# Substitutions in a minibinder against a Flammeovirga DUF4142 protein

The target was a DUF4142 domain-containing protein from Flammeovirga.

Target sequence: MKKLLLIILLSLSFTFSYGQHHVVVTDINEAYDFYQTSHEGAETALHFISECFDCQTMDCMKENVGLAKNEAEAAMRNAHFAKDETHNAKSQAYLICEVASNQTFDAHDSFHDAKRIFDIASTTLSTAHYAEDMNEMHNHLNEAIDHIKEAIIHLNSGVDGLNGALGELEICKN

Starting minibinder: NSDELAALQKEMQDLITEIIIKIIISDESNDGGLQEKLDKEIAELLKELLELFPKYIQMNKDYEEQQKIIRAARRQ

Predicted starting complex, target first:
């Protein structure tokens, strides 16, 4: 009786841990997808900013600034979504692999920083949209480029955390 | 949410671990009084674990369905 109960409980504990591992890996993979969408938005925003420097009129520049702002906001939203997925993954990973949980938390913080800086870039592009002359516009566009490039660095740091967490989860699984 | 699911998972895992430890101690004991005490405690912990299983199954199902809906909305 007790030997059978012990075997059942050990099997249940193993099955329980295996199911938790699957959920964590799923959340991390979803964070990676949102990272990719964020990164694509950021690169597209930079493309529209580069088009501004080829513009002959303020109307041309303002149109491209508006498109860049929309893409920076999409990058911001998707960085936020990646951050949320890493929060969920961290909560579950702590129970099965503390090192992976720490790396997932590092990814979460990186995606949060990317989101914050994309928000700053979006605000900078709004300021550029209402510039009174081309010199003022160019100054704000250069600031926005710097912000977007910094946010991409944080996105890539987030991915480093995701890759580290996946590697550690395989080790913790056996 | 994810935090609530993780808390329930921890509670269930802790119960399983406690029951396993008490089974081992009871099986290794030569004291019939201790064995009887531990067996009663095991039964009470098993009842508690069985009461948590329906909650876990429902909470896990709700979490997965909620995440599916959220992810689809975010990707629209």
């Amino acid at each position: 009786m007790k030997k059978l109960l012990l075997i059942i409980l050990l099997s249940l504990s193993f099955t329980f841990s295996y199911g938790q591992h699957h959920v964590v890996v799923t959340d991390i993979n979803e964070a990676y997808d949102f990272y990719q969408t964020s990164h694509e938005g950021a690169e597209t925003a930079l493309h529209f900013i580069s088009e501004c420097f080829d513009c002959q009129t303020m109307d041309c520049m303002k149109e491209n600034v508006g498109l860049a702002k929309n893409e920076a906001e999409a990058a911001m939203r998707n960085a936020h979504f990646a951050k949320d997925e890493t929060h969920n993954a961290k909560s579950q990973a702590y129970l099965i692999c503390e090192v992976a949980s720490n790396q997932t938390f590092d990814a979460h913080d990186s995606f949060h920083d990317a989101k914050r800086i994309f928000d700053i870039a979006s605000t900078t592009l709004s300021t550029a949209h209402y510039a009174e002359d081309m010199n003022e516009m160019h100054n704000h566009l250069n600031e926005a480029i710097d912000h977007i490039k910094e946010a991409i660095i944080h996105l890539n740091s987030g991915v480093d955390g995701l890759n580290g967490a996946l590697g550690e989860l395989e080790i913790c699984k056996n | 949410n994810s935090d609530e699911l993780a808390a329930l998972q921890k509670e269930m895992q802790d119960l399983i671990t406690e029951i396993i430890i008490k089974i081992i101690i009871s099986d290794e004991s030569n004291d019939g009084g201790l064995q009887e005490k531990l067996d009663k405690e095991i039964a009470e912990l098993l009842k508690e674990l069985l009461e948590l299983f329906p909650k876990y199954i429902q909470m896990n199902k709700d979490y997965e369905e909620q995440q599916k809906i959220i992810r689809a909305a975010r990707r629209q």

All structures and effects described here were computed, from predictions assessed at the binding interface, and none was measured.

## Round 1: S2A+L5F

In the presence of S2A+L5F, predicted binding appeared enhanced. In the binder's first helix, A2 gave up the serine's hydrogen bond to the backbone of target N88 but still rested against that residue. F5 lay against target Q92, which the leucine had only grazed, so the larger ring may have filled spare room. Both substitutions were carried forward.

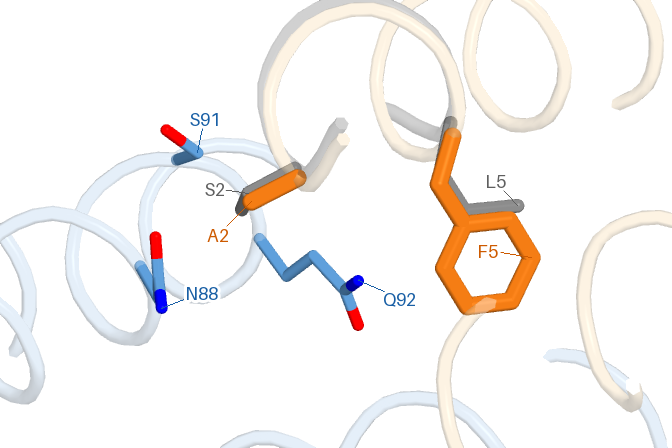
S2A+L5F beside target N88, S91 and Q92, with old side chains in gray, new ones in orange and target residues in blue. Throughout, dashed lines are the polar contacts of just the one model drawn; the discussion ignores those that don't recur across predictions.

## Round 2: M12V+R74K

When M12V+R74K was introduced, the computed verdict was improvement. V12 kept the methionine's contact with target F16. Near the end of the second helix, K74 still lay along target F34 and F81 and formed a salt bridge with D84. Elsewhere, binder I23, I24 and L46 gained contacts with target leucines, so a subtle reseating may have helped. Both substitutions were kept.

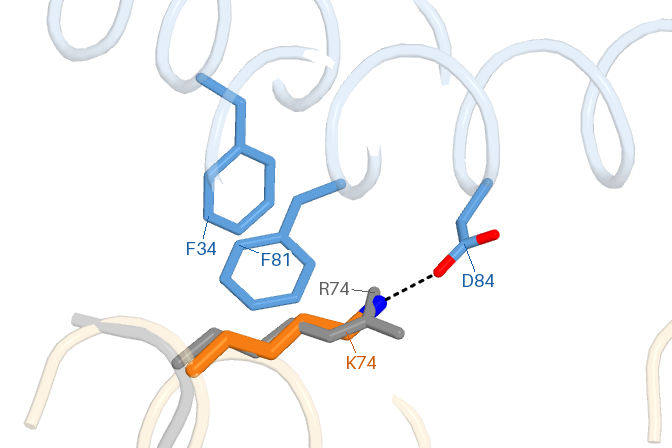
R74K with target F34, F81 and D84.

## Round 3: Q13M+I19L

Next came Q13M+I19L, which tended to worsen predicted binding. Binder Q13 had leaned on target F16 while hydrogen bonding to Q20 and the backbone of L95. Methionine touched F16 and L95 but could not replace those bonds, a plausible cost. L19 met target L9 as the isoleucine had. The pair was discarded.

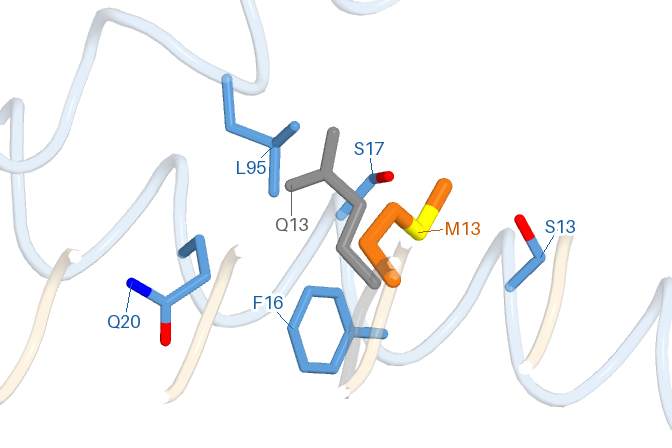
Q13M among target S13, F16, S17, Q20 and L95.

## Round 4: I23N+Y56W

The I23N+Y56W variant was expected to bind more weakly than the best design so far. N23 gained a hydrogen bond to the backbone of target K2 and kept L5, but lost L6. W56 stayed against target F16, while binder Q9 and Q13 lost their hydrogen bonds to target Q20. Either an amide among leucines or the bulkier ring could have been responsible, and neither was kept.

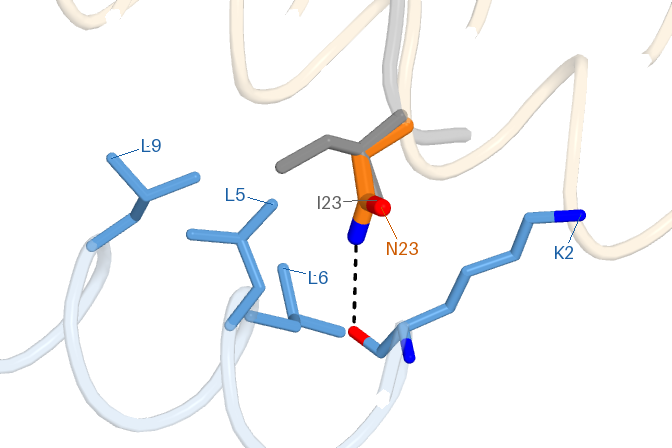
I23N near target K2, L5, L6 and L9.

## Round 5: I16E+K74R

With I16E+K74R present, modelled binding appeared greatly diminished. Binder I16 had sat against target L12 and S13; glutamate hydrogen bonded to S13 but let go of L12. R74 retained the lysine's partners. Placing a carboxylate in a largely hydrophobic stretch was the likelier problem, and both substitutions were dropped.

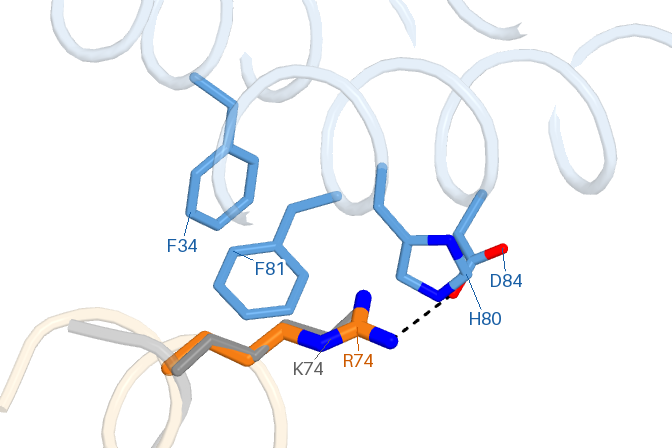
K74R with target F34, H80, F81 and D84.

## Round 6: L49W+R75G

On introducing L49W+R75G, the prediction was severe impairment. W49 reached target L12, which the leucine had only brushed. Glycine, however, removed R75's salt bridges to target E30 and D33 and its contact with F34. That loss probably outweighed any gain from the tryptophan, whose bulk may also have been unwelcome. The pair was set aside.

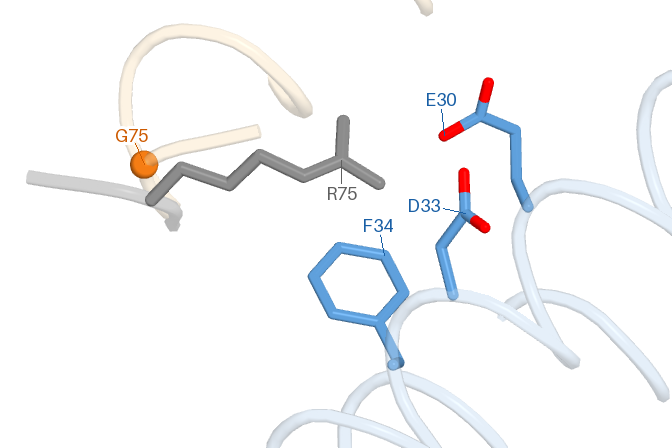
R75G opposite target E30, D33 and F34.

## Round 7: Q13P+L46V

Q13P+L46V tended to worsen computed binding sharply. P13 still touched target F16 but lost the glutamine's hydrogen bonds, and the shorter V46 kept target L5 without reaching L9. Proline disrupts helical hydrogen bonding, which may explain why binder A2, D3 and F5 also lost contacts. Neither change survived.

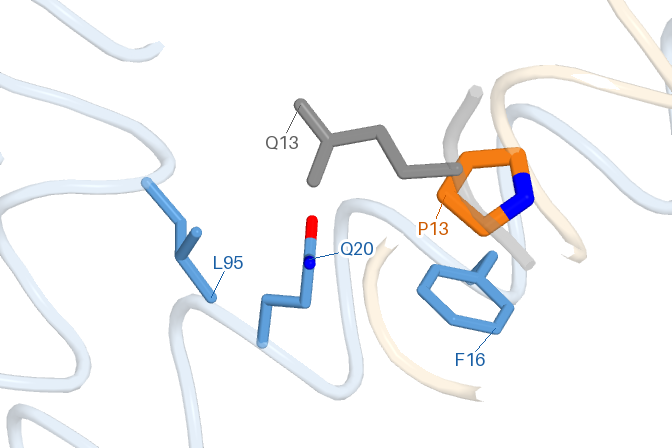
Q13P with target F16, Q20 and L95.

## Round 8: Q13R+I19R

The Q13R+I19R variant was predicted to bind far more weakly than the best design so far. R13 lay against target F16 and L95 without the glutamine's hydrogen bonds. R19 left target L9 and found no lasting partner, while binder I16, I20 and I23 each lost a leucine contact. Charge seemed poorly suited to this greasy surface, and the pair was rejected.

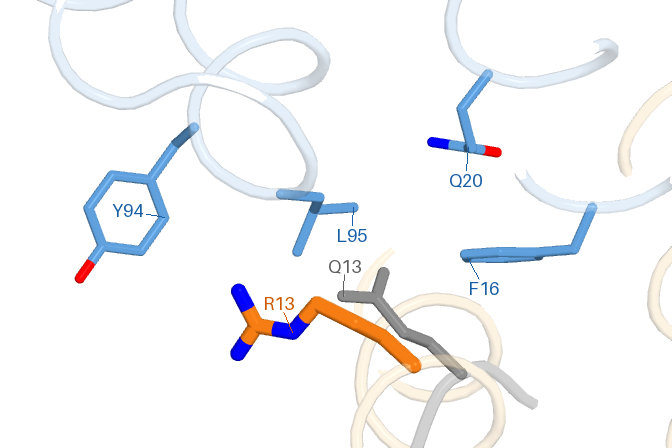
Q13R among target F16, Q20, Y94 and L95.

## Round 9: Q13L+K74R

In the presence of Q13L+K74R, predicted binding appeared diminished. L13 only skimmed target S13 and F16, offering neither the glutamine's hydrogen bonds nor good packing in their place. R74 again held target F34, F81 and D84, so the contacts pointed toward position 13. Both substitutions were discarded.

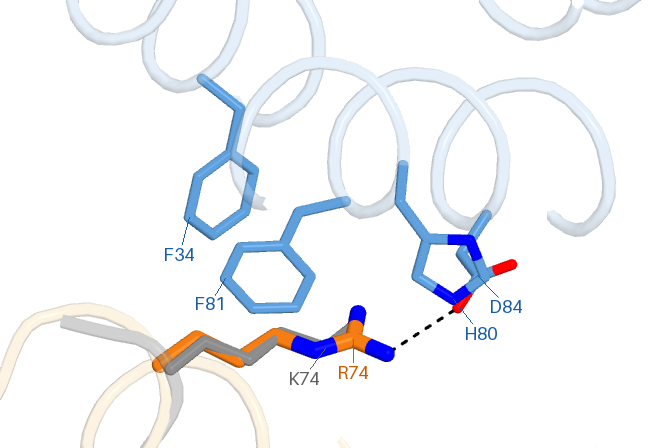
K74R beside target F34, H80, F81 and D84.

## Round 10: I23L+R71K

Once I23L+R71K was introduced, the computed verdict was impairment. L23 kept target L5 and L6 and added K2, although binder L46 lost its leucine contacts. R71 had bridged target D27 and E85 while lying against E30 and F34; lysine engaged only E30. The broad guanidinium group probably spanned these acids better, and the pair was dropped.

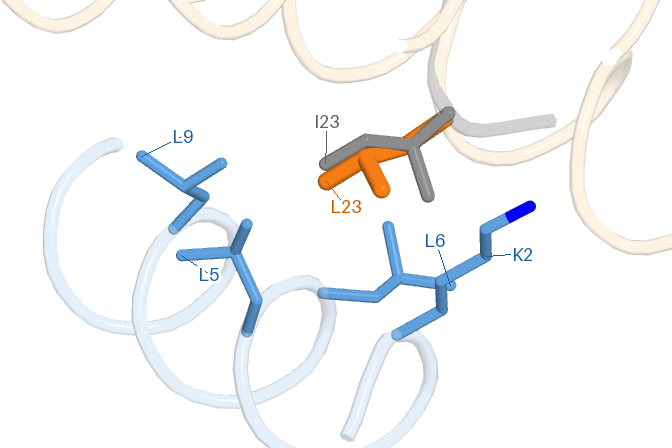
I23L with target K2, L5, L6 and L9.

## Round 11: I19L+I23T

The pair I19L+I23T tended to improve predicted binding. L19 stayed against target L9, and T23 preserved the contacts with L5 and L6 while adding K2. Nearby, binder S26 and D27 settled against target K2, and that aspartate formed a salt bridge with K3. Threonine, small and partly polar, may have suited this boundary between leucines and lysines. Both were carried forward, and L19's presence here suggested that Q13M had been the liability in round 3.

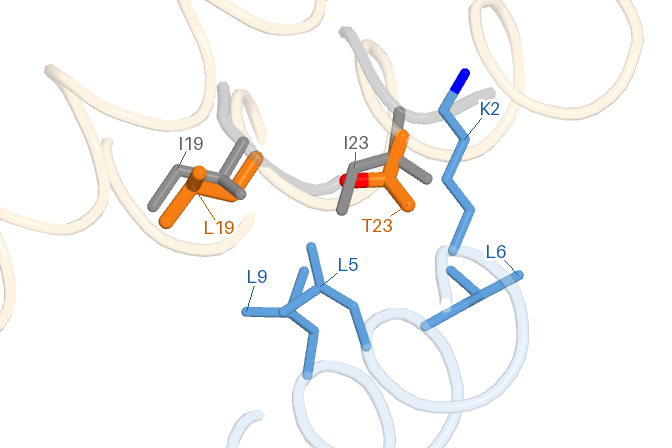
I19L+I23T facing target K2, L5, L6 and L9.

## Round 12: F5Y+D39L

The F5Y+D39L variant was expected to show weaker binding than the best design so far. Binder F5 had by now settled against target V23, whereas tyrosine only grazed V23 and Q92. L39 touched target K2 but could not reproduce the aspartate's salt bridge. Either loss could have mattered, and neither change was retained.

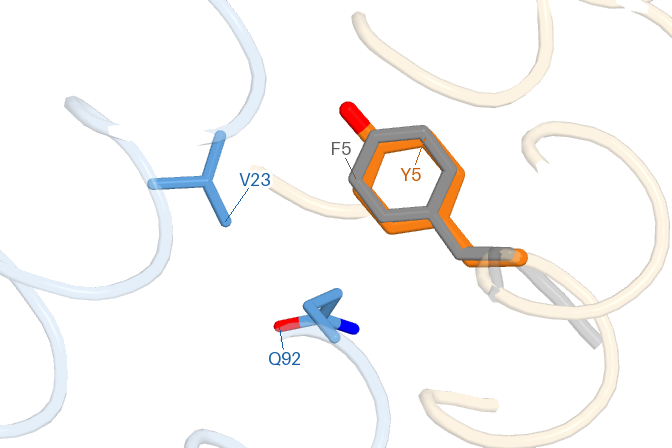
F5Y near target V23 and Q92.

## Round 13: T23I+F53I

With T23I+F53I in place, modelled binding appeared diminished. Isoleucine met the same target residues as threonine: K2, L5 and L6. I53 scarcely reached target L12, which the phenylalanine had covered, and binder Q13 shifted from its usual partners to target S13. Losing the ring seemed the clearer defect, though the reversion may have contributed. The pair was discarded.

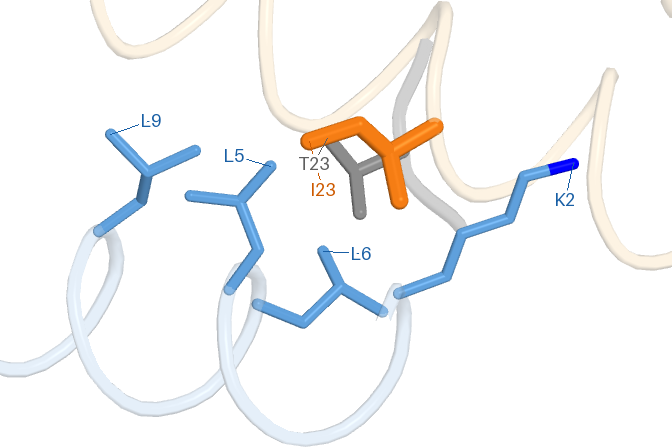
T23I with target K2, L5, L6 and L9.

## Round 14: I16V+Y56F

When I16V+Y56F was introduced, the prediction was marked impairment. Binder I16 had nestled against target L12, S13 and F16, but valine made only glancing contacts. F56 kept target F16 and added Q20, while binder Q13 lost its hydrogen bonds. The shorter side chain at 16 probably left the interface underfilled, and both changes were dropped.

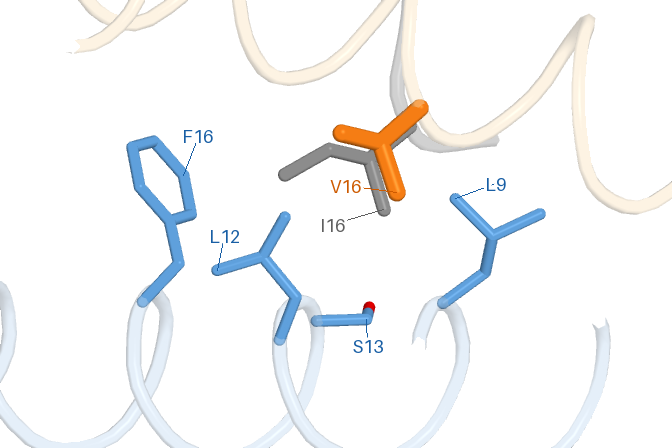
I16V among target L9, L12, S13 and F16.

## Round 15: L46K+Y63M

L46K+Y63M tended to worsen computed binding greatly. K46 still touched target L5, but brought a charge next to it. Binder Y63 had rested on target V23 and hydrogen bonded to D27 and Q92, and methionine held none of these. Binder A2, F5 and A6 also lost contacts, suggesting that the tyrosine helped seat the first helix. Neither substitution was kept.

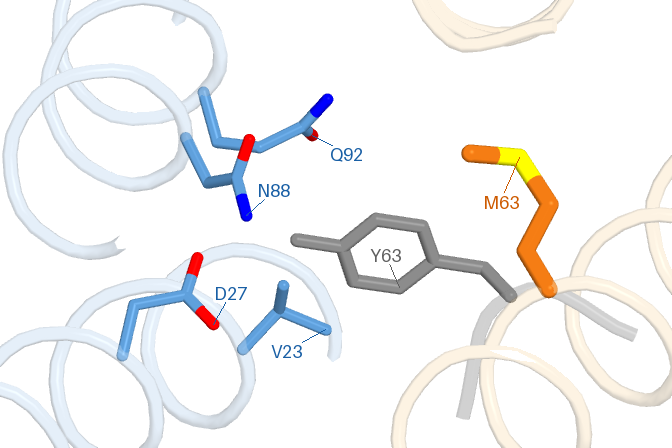
Y63M opposite target V23, D27, N88 and Q92.

## Round 16: Q13H+R75K

The Q13H+R75K variant was predicted to bind less well than the best design so far. H13 touched target F16 and L95 but lacked the glutamine's hydrogen bonds. K75 kept target E30 and F34 while losing the salt bridge to D33. Each seemed an incomplete stand-in, and the pair was set aside.

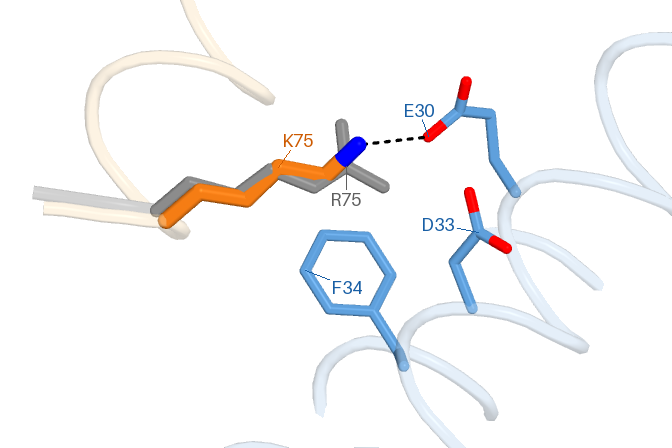
R75K with target E30, D33 and F34.

## Round 17: D3N+Y56F

In the presence of D3N+Y56F, predicted binding appeared reduced. The neutral N3 lost the aspartate's hydrogen bond to target S91. F56 stayed against target F16, but binder Q9 and Q13 no longer hydrogen bonded to target Q20. Every replacement of Y56 had coincided with Q13 losing that bond, hinting at a supporting role for the tyrosine. Neither change was adopted.

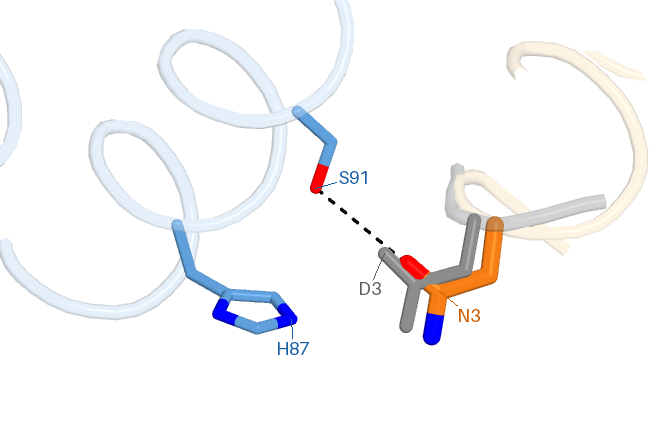
D3N near target H87 and S91.

## The final design

The best design came from round 11 and carried S2A+L5F+M12V+I19L+I23T+R74K. Its interface was confidently modelled, and its predicted binding was far better than that of the starting design.

Final sequence: NADEFAALQKEVQDLITELIIKTIISDESNDGGLQEKLDKEIAELLKELLELFPKYIQMNKDYEEQQKIIRAAKRQ

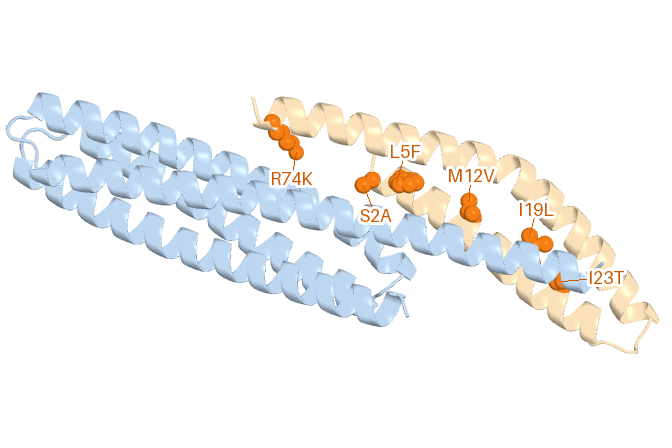
The final complex, with the target in pale blue, the binder in pale orange and side chains that differ from the start as orange spheres.

## What the target wanted from a binder

Because substitutions came in pairs, preferences at single positions remained inferences. The predictions favored hydrophobic side chains along target L5, L6, L9, L10, L12 and F16, supplied by binder V12, I16, L19, I20, I24, L46, F53 and Y56. Designs with a charge at 16, 19 or 46, or a smaller residue at 16, 46 or 53, all fared worse. Where this strip met target K2 and K3, the favored design had a small threonine at 23 and aspartates at 27 and 39.

Around target Q20, S91 and Q92, the predictions favored well-placed hydrogen bonds from binder D3, Q9, Q13 and Y63, with F5 and Y63 covering target V23. Glutamine at 13 was the most consistent preference, since every design replacing it fell behind.

Against the acidic patch of target D27, E30, D33, D84 and E85, they favored positive side chains long enough to lie across F34 or F81 as well: arginine at 71 and 75, and lysine at 74. The changes to avoid were proline within the first helix, glycine at 75, and lysine in place of an arginine that bridged neighboring acids.